Biochemist: This site on bacterial translation initiation factor IF-3 has an acidic patch at one end, a lysine-rich stretch at the other and tyrosines in between. How does one minibinder satisfy all three?

The target is MKEKEQDLRINEEITAPQVRVIDENGEQMGVISLEKALKLAEEKELDLVEVAPTARPPVCKILNYGKFRYEKSKRDKDQKKKQHVIIVKEVRLRPKIGEHDFLYKMKHAREFLEAGNRLKVTVMFRGREMVYKEFGYKIINRVVEELSDISKVEKGPVSEGRHIVLFLTRK

The starting binder is SALEAALRALEALYPRVTAYIKRRGEEAGGEDADDDTEDALILLRYIYLMARRELFYAIRRERRQQ

Predicted complex (target, then binder):
Amino acid sequence: MKEKEQDLRINEEITAPQVRVIDENGEQMGVISLEKALKLAEEKELDLVEVAPTARPPVCKILNYGKFRYEKSKRDKDQKKKQHVIIVKEVRLRPKIGEHDFLYKMKHAREFLEAGNRLKVTVMFRGREMVYKEFGYKIINRVVEELSDISKVEKGPVSEGRHIVLFLTRK
Amino acid sequence: SALEAALRALEALYPRVTAYIKRRGEEAGGEDADDDTEDALILLRYIYLMARRELFYAIRRERRQQ
């Protein structure tokens, strides 16, 4: 869930006739008229920002609102990136996959990568197919080659029991 | 006044530039393009807020001198 930034009232948007002002250094300027507060902010080439609208009188702070908003937006962007959930899509192959099925799966793999997903490629061995592990690695190499224009190898290939697993990400 | 017309022009222009940047990002596509788009929009808002403040105070000064 994304939360919107809360906009504060600034300058012409402030309607209270008197406000408590805190200057740019954090020093209290007391309760003064809105017009005087705006003049103080103007003289300092800063904004008058209503930081506590429910206080009586409302509390305003003299600061560079553009800079304040810019820094907050950058922090919120960084926080969203930390919460980003990467979707992993899987394509499963057999060691002796036919050409038609291979190309069909590569079409889907390409679509997954183009959508920004992380791709897990799994070669599955069944029963006596374990003796064909070299075919599995050949298929893995072909997958890397087929998708090399849009992807990079993130992890693998690694053997995990009856599977060879490779992870690809978009370039 | 000319300053008031400039403020109205700024308010009209800001959403148009915002839409243009978003359109460019959608055409480029991908996670890197989305990241660049967000950075561009953040910077645009900063520039917009600075310009709006300067016009607000310029209009106030003009009115006091009349």
């Amino acid at each position: 869930m994304k939360e919107k930034e809360q906009d504060l009232r600034i300058n012409e948007e402030i309607t209270a006739p008197q406000v408590r002002v805190i200057d740019e250094n954090g020093e209290q300027m007391g309760v003064i008229s809105l017009e005087k507060a705006l003049k103080l902010a103007e003289e300092k080439e800063l904004d008058l920002v209503e930081v506590a609208p429910t206080a009586r009188p409302p509390v305003c702070k003299i600061l560079n609102y553009g800079k304040f908003r810019y820094e907050k937006s950058k922090r919120d962007k960084d926080q969203k990136k930390k919460q980003h959930v990467i979707i992993v899509k899987e394509v499963r192959l057999r060691p002796k996959i036919g050409e038609h099925d291979f190309l069909y799966k590569m079409k889907h793999a390409r679509e997954f990568l183009e959508a920004g997903n992380r791709l897990k490629v799994t070669v599955m061995f069944r029963g006596r197919e374990m003796v064909y592990k070299e075919f599995g690695y050949k298929i893995i190499n072909r997958v890397v080659e087929e998708l090399s224009d849009i992807s990079k190898v993130e992890k693998g290939p690694v053997s995990e029991g009856r599977h060879i697993v490779l992870f690809l990400t978009r370039k | 006044s000319a300053l008031e017309a400039a403020l109205r022009a700024l308010e009209a222009l800001y959403p148009r530039v915002t839409a243009y940047i978003k359109r460019r990002g959608e055409e480029a596509g991908g996670e890197d393009a989305d990241d660049d788009t967000e950075d561009a929009l953040i910077l645009l808002r900063y520039i917009y807020l600075m310009a709006r403040r300067e016009l607000f105070y310029a209009i106030r000064r003009e009115r006091r001198q009349q």

Structural biologist: Its second helix offers arginines to the acids, carboxylates to the lysines and hydrophobic side chains to the middle. Every structure and binding outcome here comes from computation, not experiment. Mutations are in the binder, the partners I name are in the target, and each mutant is compared with the parent sequence, the best design so far.

Biochemist: What does p.Glu31Tyr + p.Arg45Trp + p.Arg53Leu do?

Structural biologist: Glu31 has no steady partner, Arg45 pairs with target Asp7, and Arg53 pairs with Asp47 while hydrogen-bonding to the Glu45 backbone. Predicted binding is much weaker. No reliable pose emerges, so blaming the removed charges is an inference.

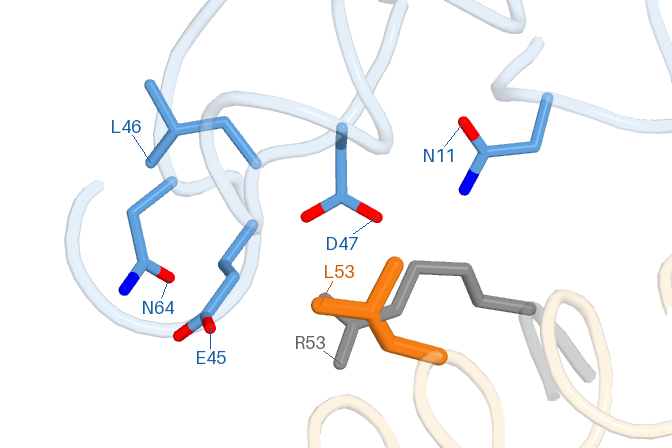
Binder p.Arg53Leu near target Glu45, Leu46 and Asp47, with the old side chain gray, the new one orange and target residues blue. The close-ups each come from a single predicted structure, whose polar contacts are dashed; the text counts only contacts that most of the models share.

Biochemist: And p.Arg53Lys + p.Phe56Leu?

Structural biologist: Arg53 also lies against target Leu46, and Phe56 covers Asn11 and Glu12. The predicted loss is large. Lysine keeps the polar contacts but leaves Leu46, the new leucine finds no steady partner, and the binder shifts, breaking its Arg52 and Arg60 salt bridges. Preserving charge without packing seems insufficient.

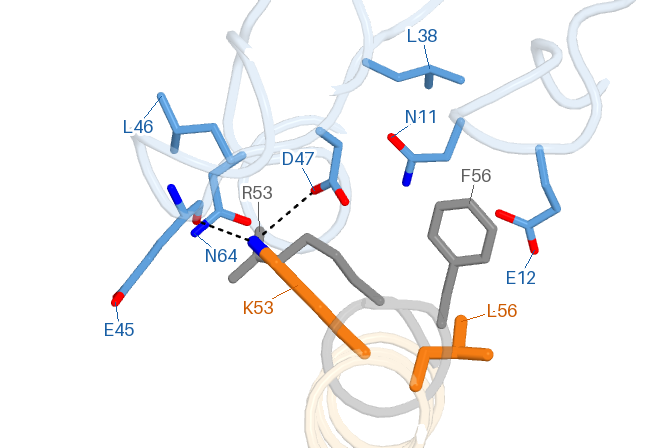
Binder p.Arg53Lys + p.Phe56Leu near target Asn11, Glu12 and Asp47.

Biochemist: What about p.Arg52Asn + p.Phe56Asn?

Structural biologist: Arg52 pairs with target Glu13, beside the patch under binder Phe56. Predicted affinity falls. Asn52 has no lasting contact and Asn56 retains only Glu12, probably because both are short.

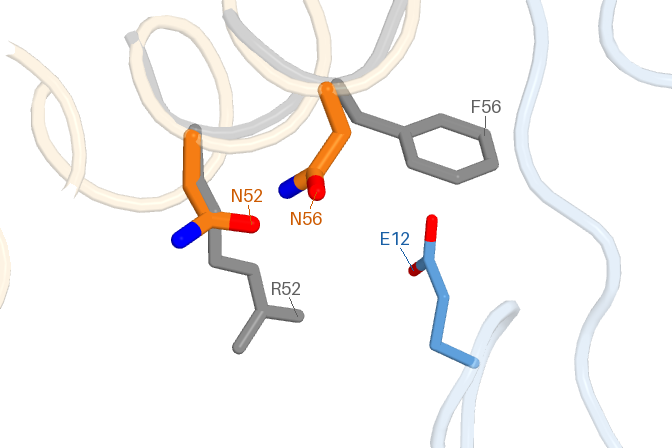
Binder p.Arg52Asn + p.Phe56Asn near target Glu12, with the old binder overlaid on the new pose.

Biochemist: How does p.Arg53Met + p.Arg64Met fare?

Structural biologist: These arginines pair with target Asp47 and Glu42, respectively. The change is expected to reduce affinity. Met53 still rests against Leu46 and Asp47 without the polar bonds, and Met64 disengages, suggesting that packing alone serves this acidic patch poorly.

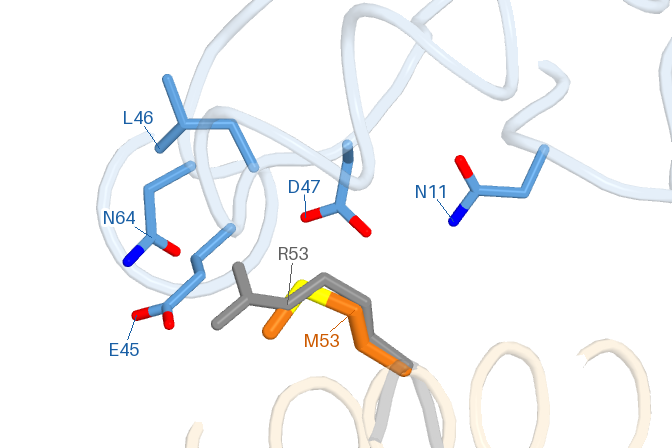
Binder p.Arg53Met beside target Glu45, Leu46 and Asp47.

Biochemist: And p.Glu31Phe + p.Arg52Asp?

Structural biologist: Only Arg52 has a steady partner, target Glu13. This is predicted to destabilize the complex greatly. The binder cannot be placed with confidence; aspartate may be repelled by the target's nearby glutamates.

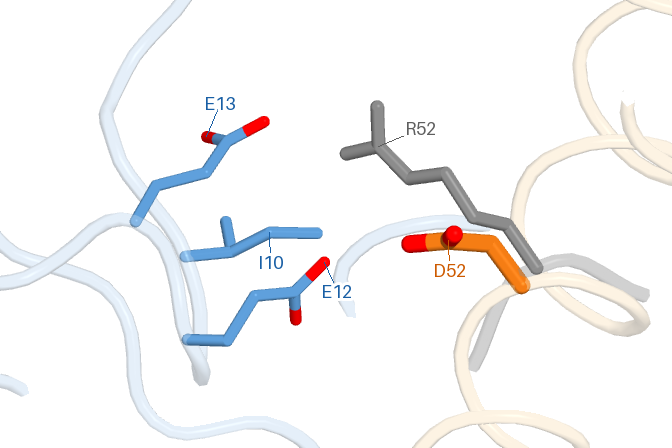
Binder p.Arg52Asp near target Ile10, Glu12 and Glu13.

Biochemist: What happens with p.Leu49Lys + p.Arg53Phe?

Structural biologist: Leu49 nestles against target Tyr65, Gly66 and Arg69, while Arg53 holds Asp47. Predicted affinity falls sharply, leaving no dependable pose. Plausibly, the pair puts charge where nonpolar packing belongs and removes it where it is useful.

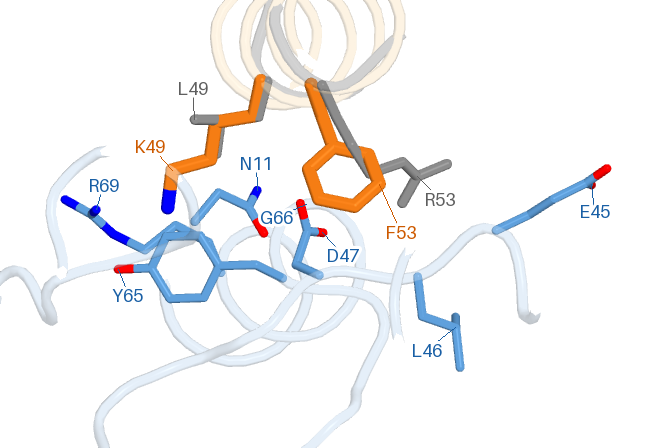
Binder p.Leu49Lys + p.Arg53Phe overlaid on the earlier pose, near target Asp47, Tyr65 and Arg69.

Biochemist: And p.Glu31Asp + p.Leu49Ser?

Structural biologist: Glu31 is unengaged, whereas Leu49 covers the surface around target Gly66. There is a large predicted loss, and the placement is uncertain. Serine is probably too small and polar to cover the space over that glycine.

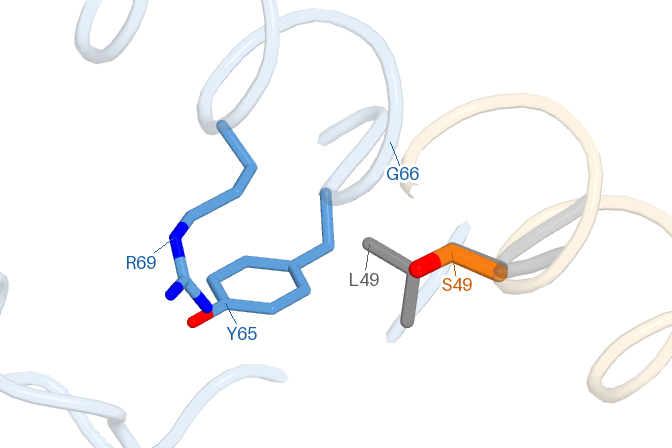
Binder p.Leu49Ser overlaid on the earlier pose, near target Tyr65, Gly66 and Arg69.

Biochemist: What about p.Glu38Tyr + p.Leu43Ala + p.Arg53Met?

Structural biologist: Glu38 pairs with target Lys80, Leu43 grazes Tyr70, and Arg53 bridges to Asp47. Predicted binding is far weaker. Tyr38 hydrogen-bonds to Glu5, but Met53 keeps only Leu46, and the binder moves, losing salt bridges from its Arg45, Arg52 and Arg60. The new bonds apparently cannot compensate.

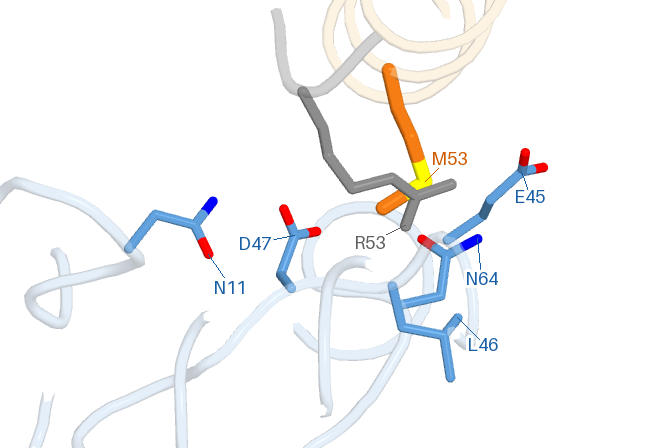
Binder p.Arg53Met among target Leu46, Asp47 and Asn64.

Biochemist: And p.Leu43Ala + p.Arg53Leu + p.Arg64Tyr?

Structural biologist: The old residues meet target Tyr70, Asp47 and Glu42, respectively. The combination is expected to reduce affinity. In a shifted pose, Ala43 and Tyr64 lack steady contacts and Leu53 merely brushes its neighbors, presumably missing arginine's reach and charge.

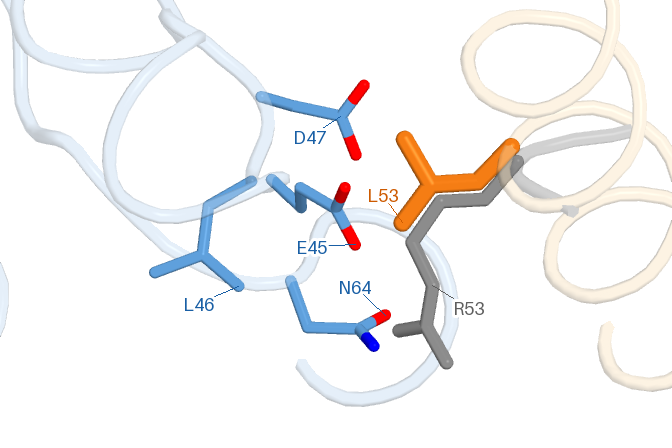
Binder p.Arg53Leu near target Glu45 and Asp47, with the old binder overlaid on the new pose.

Biochemist: What does p.Arg61Tyr + p.Arg64Thr do?

Structural biologist: Both arginines pair with target Glu42. Predicted binding is essentially unchanged, although neither replacement engages the target. These salt bridges near the helix end may be too exposed to water to contribute much.

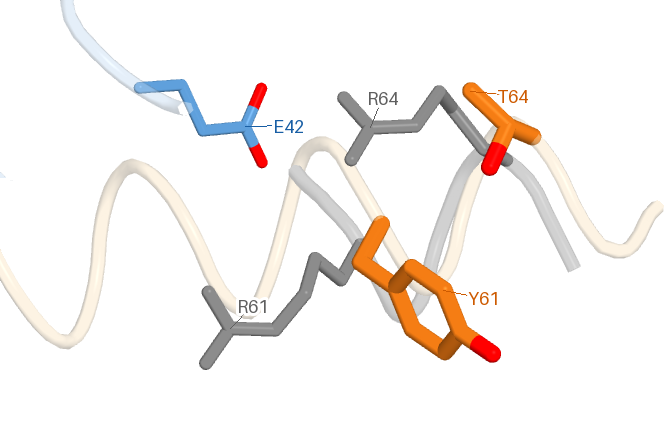
Binder p.Arg61Tyr + p.Arg64Thr near target Glu42.

Biochemist: And p.Asp39Glu + p.Ile42Asp + p.Arg64Thr?

Structural biologist: Asp39 pairs with target Lys74 and Lys77, Ile42 lies against Tyr70, Ser73 and Lys74, and Arg64 meets Glu42. Predicted affinity falls. Both new acids reach Tyr70 and Lys77, but neither holds Lys74, and Thr64 is unengaged. Their polar bonds may not repay the loss of isoleucine's hydrophobic surface.

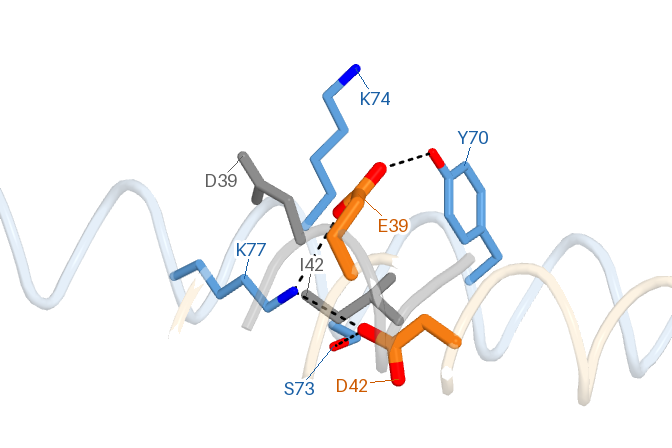
Binder p.Asp39Glu + p.Ile42Asp beside target Tyr70, Ser73, Lys74 and Lys77.

Biochemist: How about p.Met50Glu + p.Tyr57Trp?

Structural biologist: Met50 has no steady partner; Tyr57 touches target Glu42 and hydrogen-bonds to Asn11 and the Leu46 backbone. The predicted gain is large, and this mutant becomes the parent sequence. Trp57 keeps the backbone bond while spreading over Asn11, Leu38, Ala41 and Glu42. Binder Glu50 and Arg53 both hydrogen-bond to target Asn64. The broader ring and the polar network could each help, and their shares cannot be separated.

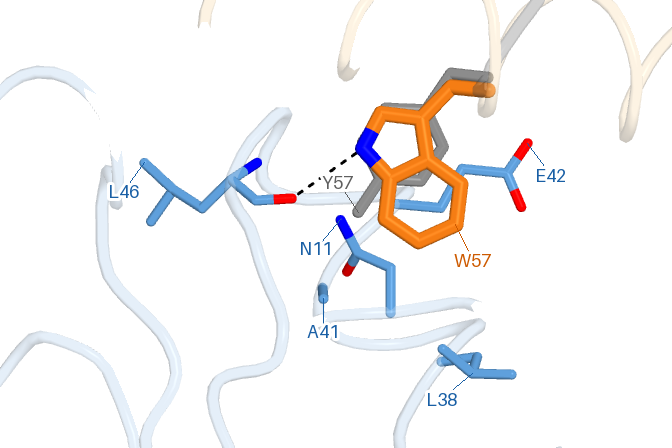
Binder p.Tyr57Trp near target Leu38, Ala41 and Leu46, with the old binder overlaid on the new pose.

Biochemist: What about p.Glu31Arg + p.Phe56His + p.Trp57Phe?

Structural biologist: In this parent sequence, Glu31 contacts target Lys89, Glu90 and Phe112, Phe56 covers Asn11 and Glu12, and Trp57 sits as just described. Predicted binding is much weaker. The pose shifts: Arg31 skims His84, His56 hydrogen-bonds to Glu12, and Phe57 rests on Glu42 and Glu45. Phenylalanine's ring cannot donate the bond to the Leu46 backbone, which may contribute.

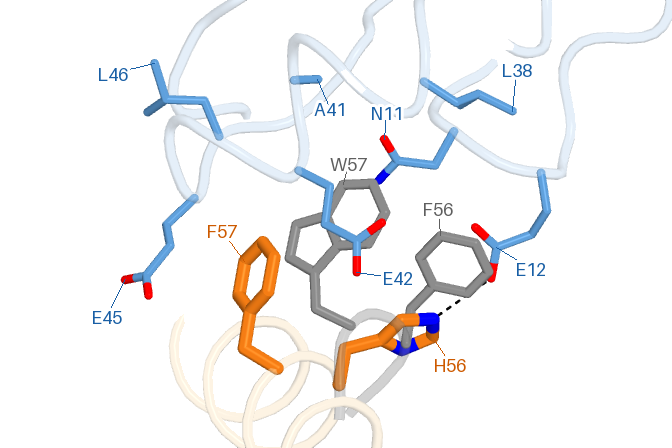
Binder p.Phe56His + p.Trp57Phe near target Glu12, Glu42 and Leu46.

Biochemist: And p.Asp34Ala + p.Arg45Lys + p.Glu54Pro?

Structural biologist: Asp34 and Glu54 lack steady partners, and Arg45 now lies against the like-charged target Arg69 without reaching Asp7. The set is expected to enhance affinity, and all three mutations join the parent sequence. Lys45 pairs with Asp7, though Arg69 remains close. Binder Arg52 switches from Glu13 to Glu12, and Arg61 regains Glu42. Better charge pairing is plausible, but the contacts do not explain the role of alanine or of proline, which usually strains a helix.

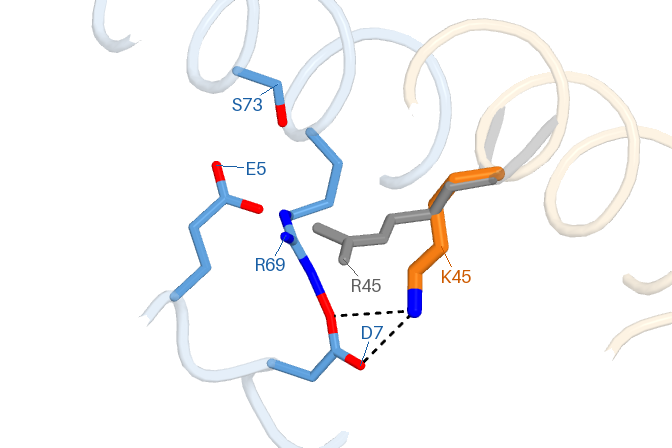
Binder p.Arg45Lys near target Asp7 and Arg69.

Biochemist: What does p.Asp32Glu + p.Tyr46Ser + p.Arg52His do?

Structural biologist: Asp32 is unengaged, Tyr46 spans target Gly66, Lys67 and Tyr70, and Arg52 pairs with Glu12. This is predicted to destabilize the complex. Ser46 hydrogen-bonds to the Gly66 backbone and touches Tyr70 but loses Lys67, while His52 hardly reaches Glu12. Reduced packing and the missing salt bridge are likely causes.

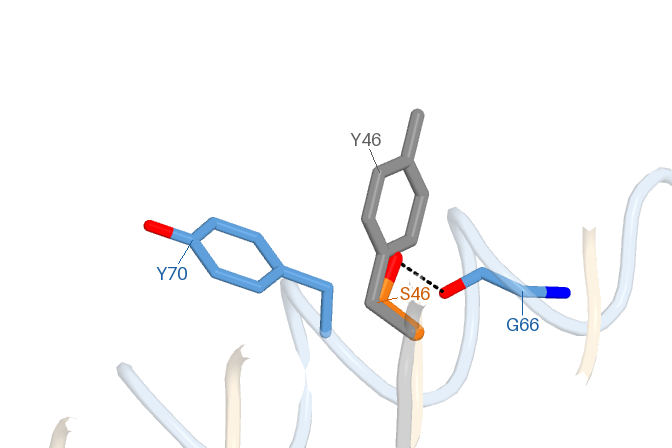
Binder p.Tyr46Ser near target Gly66 and Tyr70, with the old binder overlaid on the new pose.

Biochemist: And p.Glu50Gln + p.Trp57Thr?

Structural biologist: Glu50 bonds to target Asn64, and Trp57 fills the space by Leu38 and Ala41. Predicted affinity falls steeply, with no trustworthy pose. Glutamine can still hydrogen-bond, so I suspect the missing ring, though neither mutation is isolated.

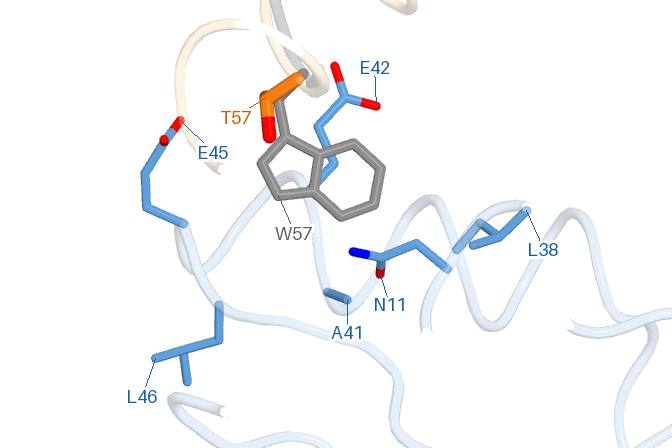
Binder p.Trp57Thr overlaid on the earlier pose, near target Leu38, Ala41 and Leu46.

Biochemist: How does p.Asp35Pro + p.Leu49Asn fare?

Structural biologist: Asp35 pairs with target Lys77 and Lys81, and Leu49 covers Tyr65, Gly66 and Arg69. The predicted loss is large. Pro35 only grazes Lys77, and Asn49 gives up Arg69. Lost charge pairing and a polar amide in a hydrophobic contact could both be costly.

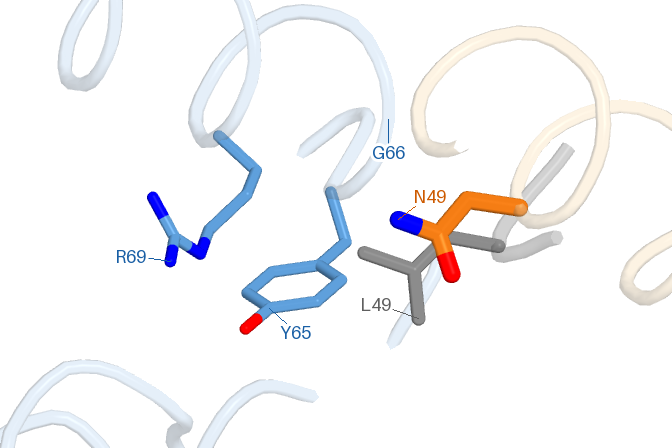
Binder p.Leu49Asn beside target Tyr65, Gly66 and Arg69.

Biochemist: And p.Leu49Phe + p.Arg52Met + p.Arg61Tyr?

Structural biologist: Leu49 occupies that same patch, Arg52 pairs with target Glu12, and Arg61 with Glu42 and Glu45. Predicted binding is far weaker. Phe49 trades Arg69 for Ile10, while Met52 and Tyr61 find no steady partners. The ring may fit poorly, but the lost salt bridges confound that reading.

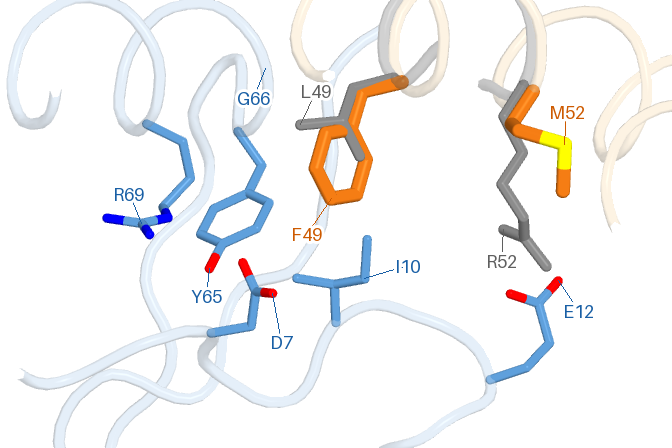
Binder p.Leu49Phe + p.Arg52Met near target Ile10, Glu12, Tyr65 and Arg69.

Biochemist: Which design comes out best overall?

Structural biologist: The one carrying p.Asp34Ala + p.Arg45Lys + p.Met50Glu + p.Glu54Pro + p.Tyr57Trp. Its interface is modelled confidently, and predicted binding is much stronger than at the start.

Its sequence is SALEAALRALEALYPRVTAYIKRRGEEAGGEDAADDTEDALILLKYIYLEARRPLFWAIRRERRQQ

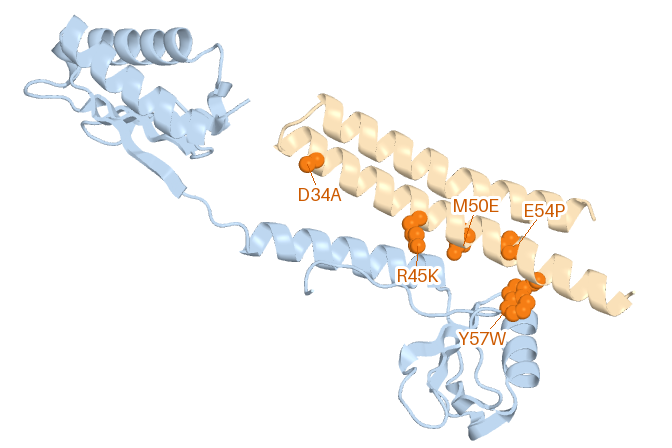
The whole final complex, with the target pale blue, the binder pale orange and side chains that differ from the start as orange spheres.

Biochemist: So what does this target want from a binder?

Structural biologist: The predictions favor a helix with three zones, although grouped mutations leave individual contributions uncertain. Facing the target's lysines, they favor acids at binder positions 35 and 39. In the middle, they favor binder Ile42, Tyr46 and Leu49 covering the target from Tyr65 to Lys74, with Lys45 reaching Asp7. At the acidic end, they favor binder Arg52 and Arg53 for salt bridges, Glu50 for a hydrogen bond, Phe56 for packing, and Trp57 for a broad ring that also donates a hydrogen bond.

Binder Arg61 and Arg64 look dispensable, at least in the starting design. The predictions disfavor combinations that put polar residues at binder positions 42 or 49, shrink the aromatics at 46, 56 or 57, or replace arginine at 52 or 53.